# Nanobody design review: Hpt domain-containing protein from Catenulispora

Target, Hpt domain-containing protein (possibly one domain of it): MAREEPSEIGDEPVSRAHLSRMRAEVGDATLHRYAQAYLDLLPERLDRIGRAISAADAAEAERVIVDLQVSSRMLGTRRLAAALTELESSVHAGLLPSTVQFARVRTEARLVAEVVREAMDDGPRSHGPGP
Starting nanobody: QVQLVETGGGSVQAGDSLTLSCAASERTDSAYVLGWYRQVPGKEREPVAALILILGVTNYADSVEGRFTISRDNAKNTMYLRMSSLKPEDTAVYYCAALYFTSSGDFYFYWGQGTQVTVSS

Structure prediction before any mutation:
């Protein structure tokens, strides 16, 4: 398969080109279901990472970080992936991640959630499911 | 590398049930999605049902929701589509598929050869 060049992390939290390719391959309904499940689990996954880091539970932190990395791949989230890789590397090396590293992960995850939610609502002012 | 083989297709009457099987040549534990697709001649292949393994959820096309059930037997490397209350509109070639990602983030499918389901009025 073609090799992805990491010469530059994309400017966008979620690659629109990646989402378009995925939608074409798995169908709109499947991608929508995936995105909904991803968004529903995201706050708990972030909380678990934070709790594991606070408890110095490296094994749990690494497990959840990897889960999030892997599940984020389907949505084309290169910036979040990079932030998670940095966090995972610190945990794997036995170092406590700085508050900045985890804050970056939370910031990127929030931006991913915003873009994903908007992209799956089929337009900026469609009715959507509401609060 | 993964080979998928569908079985269980056939001809039935409207209202009948069928169960399709998809045997995989090796474990599919690292697949992101295992799914069933169908195609009517002259039309695009469309998704029917999916096991979204990485997130532990299922999904169904609106047209089959409540009538079809996707399931998996890990020990046998086999996925199933249990189809009930079949309608003539369900007539199609049914394909099973497995979606994977490379480490670089590209994705690809393995597809089965398809099995015909024909539903008569």
């Amino acid at each position: 398969m073609a090799r992805e060049e990491p010469s530059e992390i994309g400017d966008e939290p979620v690659s629109r080109a990646h989402l378009s390719r995925m939608r074409a391959e798995v169908g709109d309904a499947t991608l929508h279901r995936y995105a909904q499940a991803y968004l529903d689990l995201l706050p708990e996954r972030l909380d678990r990472i934070g709790r594991a880091i606070s408890a110095a539970d490296a094994a749990e932190a690494e497990r959840v970080i990897v889960d999030l990395q892997v599940s984020s791949r389907m949505l084309g989230t290169r910036r979040l992936a990079a932030a998670l890789t940095e966090l995972e590397s610190s945990v794997h090396a036995g170092l406590l991640p700085s508050t900045v590293q985890f804050a970056r992960v939370r910031t990127e995850a929030r931006l991913v959630a915003e873009v994903v939610r908007e992209a799956m609502d089929d337009g900026p002012r469609s009715h959507g499911p509401g609060p | 590398q993964v080979q998928l083989v569908e079985t269980g297709g056939g001809s039935v009457q409207a209202g009948d049930s069928l169960t399709l099987s998809c045997a995989a040549s090796e474990r599919t534990d690292s697949a992101y999605v295992l799914g069933w697709y169908r195609q009517v001649p002259g039309k695009e292949r469309e998704p029917v049902a999916a096991l979204i393994l990485i997130l532990g959820v299922t999904n169904y096309a609106d047209s089959v929701e409540g009538r079809f059930t996707i399931s998996r037997d890990n020990a046998k490397n086999t996925m199933y589509l249990r189809m009930s209350s079949l309608k003539p509109e369900d007539t199609a070639v049914y394909y099973c598929a497995a979606l994977y990602f490379t480490s670089s983030g590209d994705f690809y499918f393995y597809w089965g050869q398809g099995t015909q389901v024909t539903v008569s009025s």

Every structure and every verdict on binding here is computed; none has been measured. Numbering is sequential along each chain.

## V33A + S103V + D106E + F109V

This candidate combines four mutations, one in CDR1 and three in CDR3, and scores far below the starting design, which stays the incumbent. In the incumbent, Val33 lies against target Met74 and Phe109 against target Glu25, while Ser103 and Asp106 make no lasting contact with the target. With all four changed, the model no longer places the binder reliably. Both contacting residues become smaller, which probably costs packing, but the mutations were made together and none can be singled out.

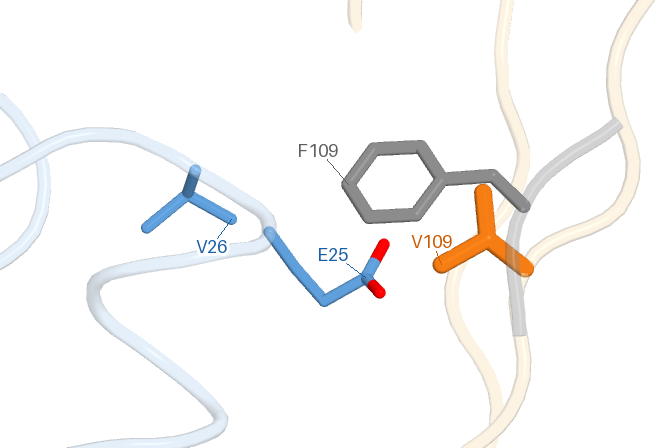
Binder F109V near target Glu25 and Val26, with the old side chain gray, the new one orange and the target's residues blue. These views use one predicted model apiece and draw its polar contacts as dashes; only those that persist from model to model count as bonds in the text.

## L99I

Residue 99 sits in CDR3, and L99I is predicted to be strongly deleterious, so the starting design remains the incumbent. Leu99 has only slight contact with target Met22, Val26 and Met74, yet replacing it leaves no dependable predicted complex. Leucine and isoleucine are equally greasy and equal in size, differing only in where the side chain branches. Shape may therefore matter here, though contacts this light do not explain so large a drop.

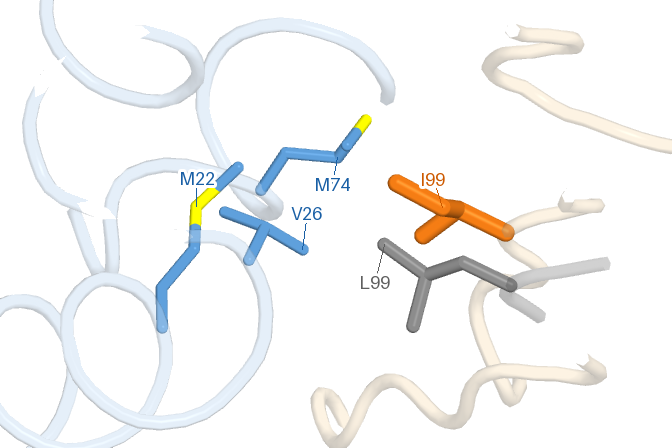
Binder L99I beside target Met22, Val26 and Met74.

## F109M

F109M, late in CDR3, is predicted to be beneficial: the candidate ranks better than the starting design and becomes the new incumbent. Phe109 rests on target Glu25, and Met109 keeps that contact. The difference appears nearby, where binder Asp106 now forms a salt bridge with target Arg21. This pairing of opposite charges is a plausible source of the gain, since the direct contact at position 109 is essentially preserved.

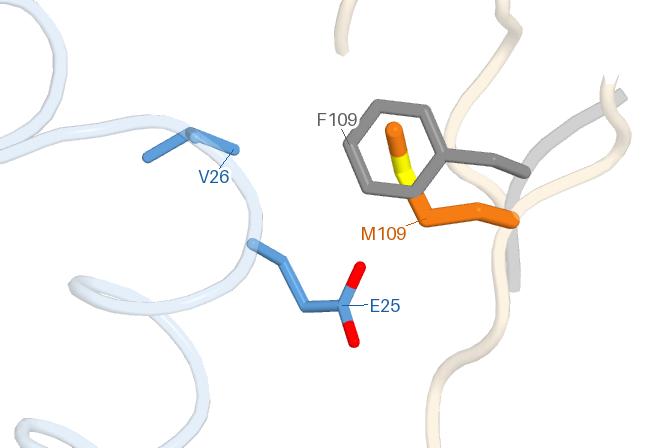
Binder F109M against target Glu25, with target Val26 nearby.

## Y32E

Y32E changes a CDR1 residue, and predicted binding is greatly reduced; the F109M design stays the incumbent. Tyr32 does two jobs there: its side chain hydrogen-bonds to the backbone of target Val70, and its ring packs against target Val70, Arg73 and Met74. With glutamate in its place, the model finds no trustworthy pose. The likely reason is the loss of an aromatic ring that suits this largely greasy patch, which a charged side chain cannot replace.

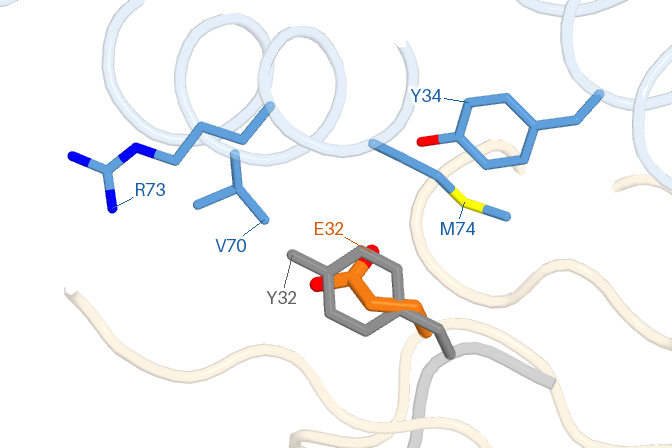
Binder Y32E facing target Tyr34, Val70, Arg73 and Met74.

## I54P + L55V + V57P + F107Y

Three CDR2 mutations and one in CDR3 make up this candidate, which ranks far worse than the F109M incumbent and is not carried forward. Ile54 and Leu55 both pack against target Tyr34, with Ile54 also reaching Ser71 and Leu55 reaching Ala37. Pro54 and Val55 hold no lasting contact, and Pro57 only grazes target Arg33, which Val57 had packed against. Tyr107 keeps target Met22 and Glu25 and adds a hydrogen bond to Glu25, but loses His18 and Arg21.

Elsewhere, the salt bridge from Asp106 to target Arg21 disappears, as do the contacts of Val33 with Met74 and Leu99 with Met22. The collapse of the CDR2 contacts fits the poor result, but the share owed to each mutation is unknown.

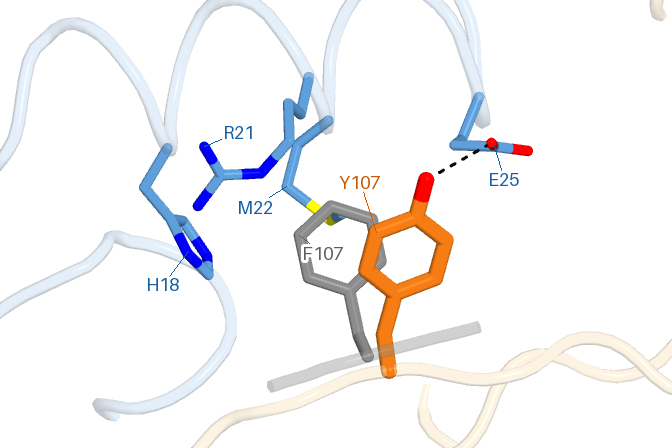
Binder F107Y near target His18, Arg21, Met22 and Glu25.

## L55I

Taken alone in CDR2, L55I is predicted to be neutral, and the F109M design remains the incumbent. Leu55 packs against target Tyr34 and Ala37; Ile55 keeps Tyr34 but gives up Ala37. Binder Asn59, also in CDR2, picks up a contact with target Thr30. One greasy side chain has replaced another of the same size, so a level result is unsurprising, and the small gain at Asn59 may offset the small loss.

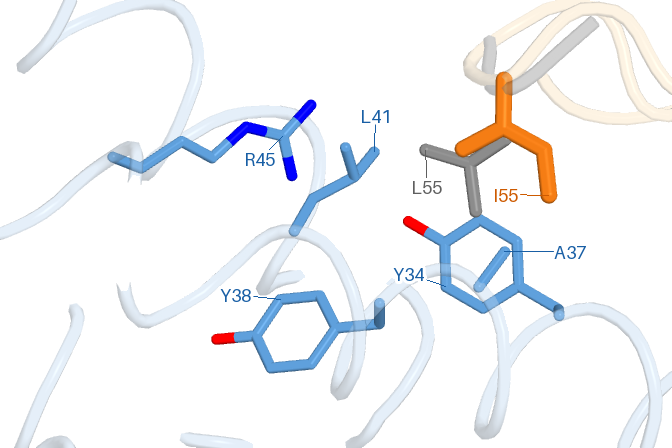
Binder L55I near target Tyr34, Ala37, Tyr38, Leu41 and Arg45.

## Y32G

With Y32G, the CDR1 tyrosine is reduced to a residue with no side chain, and the candidate scores far below the incumbent, still the F109M design. The hydrogen bond from Tyr32 to the backbone of target Val70 can no longer form, nor can the packing against target Val70, Arg73 and Met74. No reliable complex is predicted. Glycine brings no charge, so the simplest inference is that the missing tyrosine side chain is itself enough to cause the failure.

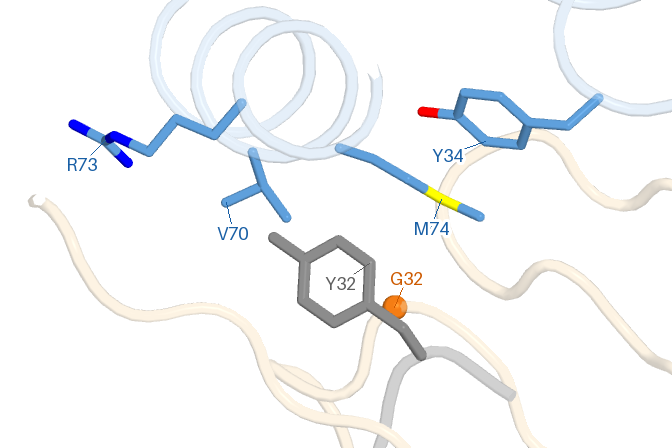
Binder Y32G facing target Tyr34, Val70, Arg73 and Met74.

## F101R

F101R, in CDR3, is predicted to be highly deleterious, leaving the F109M incumbent in place. Phe101 is a broad contact residue, packing against target His18, Met22, Arg73 and Met74. Arginine in its place gives no pose that can be trusted. It exchanges an aromatic ring for a positive charge in a neighborhood that already contains target Arg73, so lost greasy packing and repulsion between like charges could both contribute.

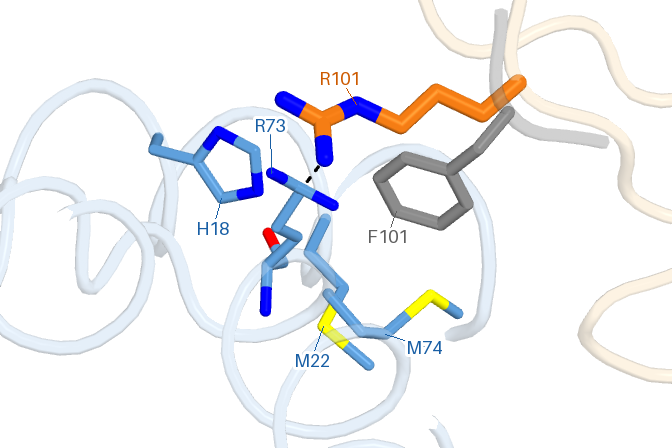
Binder F101R near target His18, Met22, Arg73 and Met74.

## L55K

L55K returns to the CDR2 position where isoleucine was tolerated, but this time predicted binding is much reduced, and the F109M design stays the incumbent. Lys55 still packs against target Tyr34 but loses Ala37, just as Ile55 did, and Asn59 again gains target Thr30. What differs is the charge: Lys55 lies close to target Arg45, which is also positive. That repulsion, along with the cost of placing a charge in a greasy spot, probably accounts for the drop.

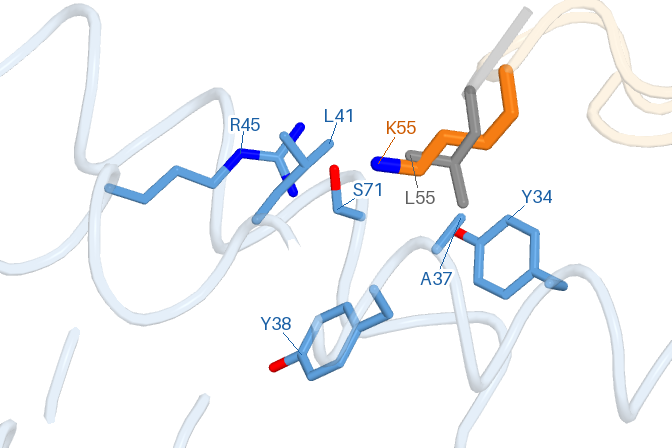
Binder L55K near target Tyr34, Ala37, Tyr38, Leu41, Arg45 and Ser71.

## Y32V

Y32V keeps a greasy side chain in CDR1, yet the candidate is far inferior to the F109M incumbent by the score and is set aside. Valine has no hydroxyl group to replace the tyrosine's hydrogen bond to the backbone of target Val70, and it is much smaller than the ring that covers target Val70, Arg73 and Met74. Again the predicted complex is unreliable. Greasiness alone seems insufficient here; size, aromaticity and the polar group may all count.

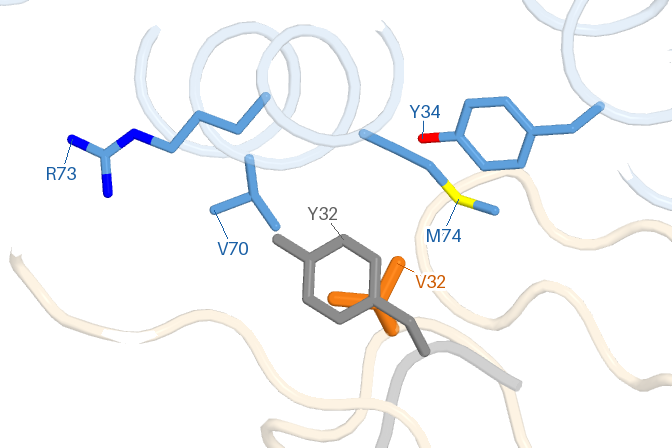
Binder Y32V facing target Tyr34, Val70, Arg73 and Met74.

## L99V

At CDR3 position 99, L99V ranks far worse than the incumbent, which remains the F109M design. Leu99 packs against target Met22, whereas Val99 only brushes Met22 and Val26. The disturbance spreads through the loop: Phe101 and Phe107 both lose target His18, and the salt bridge between Asp106 and target Arg21 is gone. Valine is smaller than leucine, so it probably fills this spot less well and supports the surrounding contacts poorly.

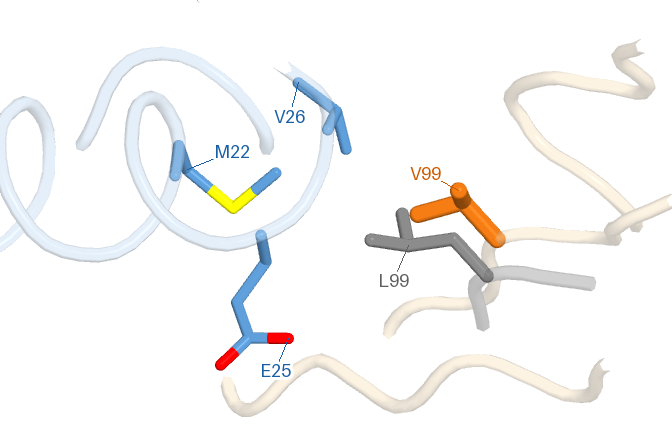
Binder L99V near target Met22, Glu25 and Val26.

## F107T

F107T removes an aromatic ring from CDR3, and predicted binding is unchanged; the F109M design is still the incumbent. Phe107 packs against target His18, Arg21, Met22 and Glu25, while Thr107 keeps only Met22. Other contacts go too: Tyr32 with target Arg73, Val33 with Met74 and Leu99 with Met22. On contacts alone a decline would be expected, so they do not explain this level result. It does suggest that the ring at 107 is not essential.

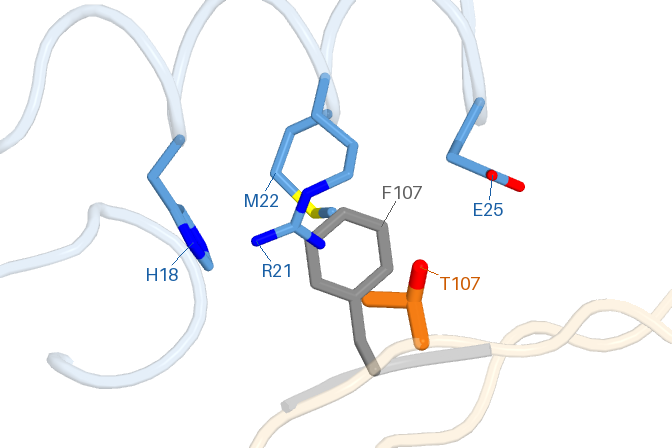
Binder F107T near target His18, Arg21, Met22 and Glu25.

## L55F

L55F places an aromatic ring in CDR2 and scores far above the incumbent, so the design carrying F109M + L55F takes over. Leu55 touches target Tyr34 and Ala37; Phe55 keeps both and extends to Tyr38, Leu41 and Ser71. Tyr32 gains target Tyr34 and Ala50 gains Thr30, while Tyr32 loses Arg73, Leu99 loses Met22 and Phe101 loses His18. The larger greasy surface at 55 is the likeliest reason for the improvement, outweighing the scattered losses.

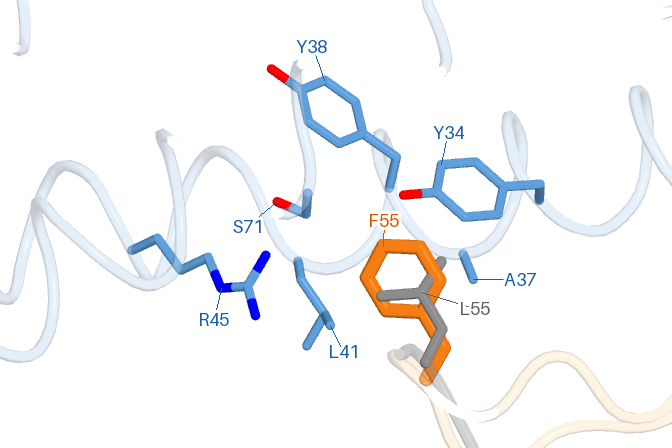
Binder L55F against target Tyr34, Ala37, Tyr38, Leu41, Arg45 and Ser71.

## I54V + V57L + T102D + F107Y

Two CDR2 and two CDR3 mutations together give a candidate that ranks better than the incumbent, and all four are carried forward. Val54 keeps target Tyr34 and Ser71 but drops Val70. Leu57 makes only light contact with target Arg33 and Ala37, where Val57 had packed on Arg33. Asp102, like Thr102, just grazes target Arg73. Tyr107 retains Arg21, Met22 and Glu25 and adds a hydrogen bond to Glu25.

Around them, the backbone of Thr58 hydrogen-bonds to target Arg33, Asn59 hydrogen-bonds to Thr30 and Phe101 regains His18, while Ala50 loses Thr30. The added polar contacts probably help, but no single mutation can claim the gain.

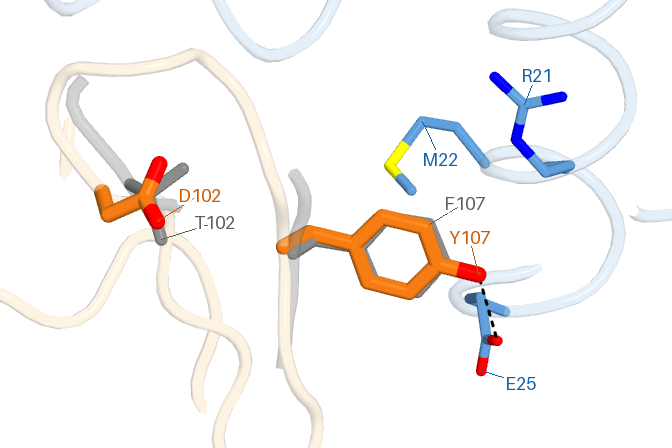
Binder F107Y and T102D, with target Arg21, Met22 and Glu25.

## L99H

L99H puts a polar ring at CDR3 position 99 and is predicted to be neutral; the incumbent with the four newly added mutations stays. Leu99 packs against target Met74, while His99 turns to target Glu25 and Val26. Val33 moves its contact from Met74 to Thr30. One set of contacts has replaced another of similar extent, which may be why the score holds. Isoleucine and valine failed here in earlier incumbents, so the comparison with them is not strict.

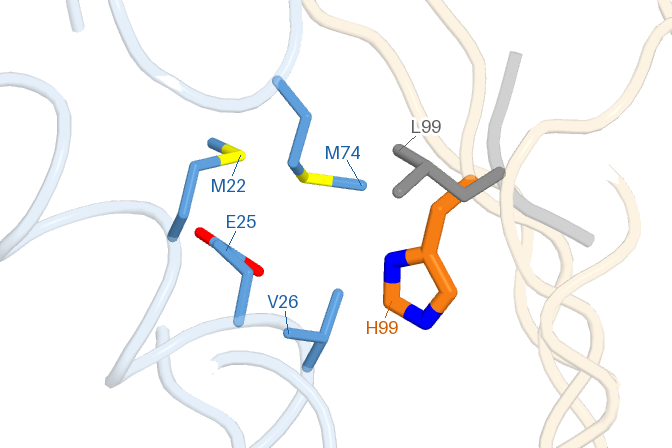
Binder L99H near target Met22, Glu25, Val26 and Met74.

## V33F + V54F + F55V + M109H

This candidate changes one CDR1, two CDR2 and one CDR3 residue, and it ranks far below the incumbent, which is retained. Phe33 leaves target Met74 for Val26 and Thr30. Phe54 trades Tyr34 and Ser71 for Val70, with its backbone hydrogen-bonding to Arg45. Val55 keeps only Tyr34 and Ala37 of the five residues Phe55 covers. His109 stays on Glu25 and adds a hydrogen bond to it.

Ile52 also loses Arg33, and Leu99 loses Met74. The reduced greasy contact at 55 is a reasonable suspect, since the ring there had brought a large gain by itself, but the grouping prevents a firm assignment.

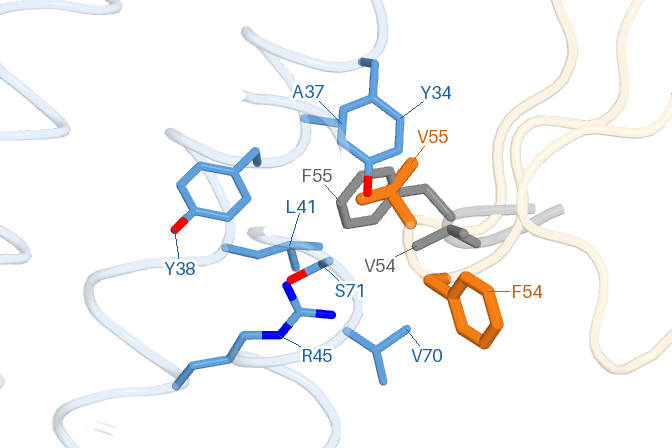
Binder F55V and V54F near target Tyr34, Ala37, Tyr38, Leu41, Arg45, Val70 and Ser71.

## L57Q

L57Q swaps a greasy CDR2 side chain for a polar one, and the candidate scores level with the incumbent, which stays in place. Leu57 only skims target Arg33 and Ala37. Gln57 packs against Arg33, and neighboring Asn59 gains a hydrogen bond to the same residue. A polar side chain is at ease beside a charged arginine, yet these extra contacts bring no predicted advantage, suggesting that this edge of the interface has little influence.

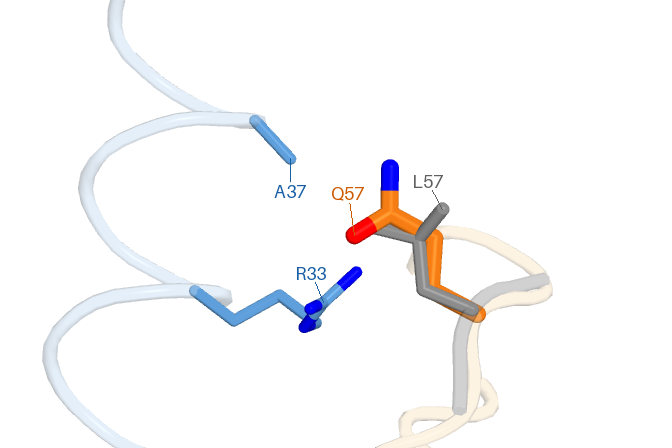
Binder L57Q near target Arg33 and Ala37.

## Y32V + V54F + D102W + Y107W

One mutation in CDR1, one in CDR2 and two in CDR3 produce a candidate with far poorer predicted binding than the incumbent, which is kept. Val32 merely skims target Tyr34 and Met74, losing Val70 and the hydrogen bond to its backbone. Phe54 shifts to Arg45, Asp67, Val70 and Ser71. Trp102 still only grazes Arg73, and Trp107 spreads over Glu4, His18, Arg21, Met22 and Glu25 but gives up the hydrogen bond to Glu25.

Leu99 gains Met22, while Phe55 loses Ser71 and Phe101 loses His18. Y32V was strongly deleterious alone in an earlier incumbent, so losing the tyrosine probably weighs heavily here; the effects of the other three remain unseparated.

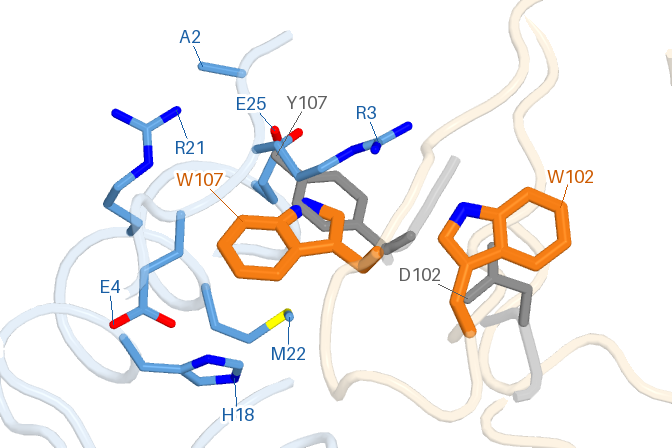
Binder Y107W and D102W near target Ala2, Arg3, Glu4, His18, Arg21, Met22 and Glu25.

## The best design

The last incumbent is the overall best, and it scores far above the starting nanobody. It carries I54V + L55F + V57L + T102D + F107Y + F109M, and its interface is predicted with confidence.

Best nanobody: QVQLVETGGGSVQAGDSLTLSCAASERTDSAYVLGWYRQVPGKEREPVAALILVFGLTNYADSVEGRFTISRDNAKNTMYLRMSSLKPEDTAVYYCAALYFDSSGDYYMYWGQGTQVTVSS

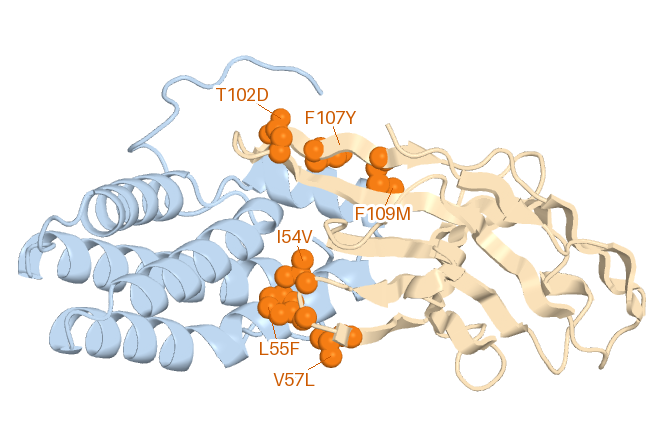
The whole complex, target pale blue and binder pale orange, with side chains that differ from the start as orange spheres.

## What this target wants from a binder

The predictions favor a binder that lays greasy and aromatic side chains across the target's helices and adds polar contacts around them. Position 32 calls for tyrosine: glutamate, glycine and valine each fail badly alone. Position 55 favors a large aromatic side chain over target Tyr34, Ala37, Tyr38, Leu41 and Ser71. Leucine and isoleucine are roughly equal there, while lysine near target Arg45 is best avoided.

Phenylalanine at 101 is worth keeping, since arginine, the only substitute tried, fails badly. Position 99 is sensitive to shape: leucine serves well, isoleucine and valine do not, and histidine is tolerated in the best design. At 109, methionine is favored over phenylalanine beside target Glu25; valine and histidine appear only in failed combinations, so their own effects are unknown.

Other positions are more forgiving or less certain. Position 107 accepts threonine in place of phenylalanine, and tyrosine, which can hydrogen-bond to target Glu25, belongs to the best design without proven credit. Position 57 tolerates leucine or glutamine. Valine at 54 and aspartate at 102 also arrived in a successful group, so keeping them is sensible but their separate value is untested. Replacements at 33 failed only in company, which makes keeping valine the cautious choice.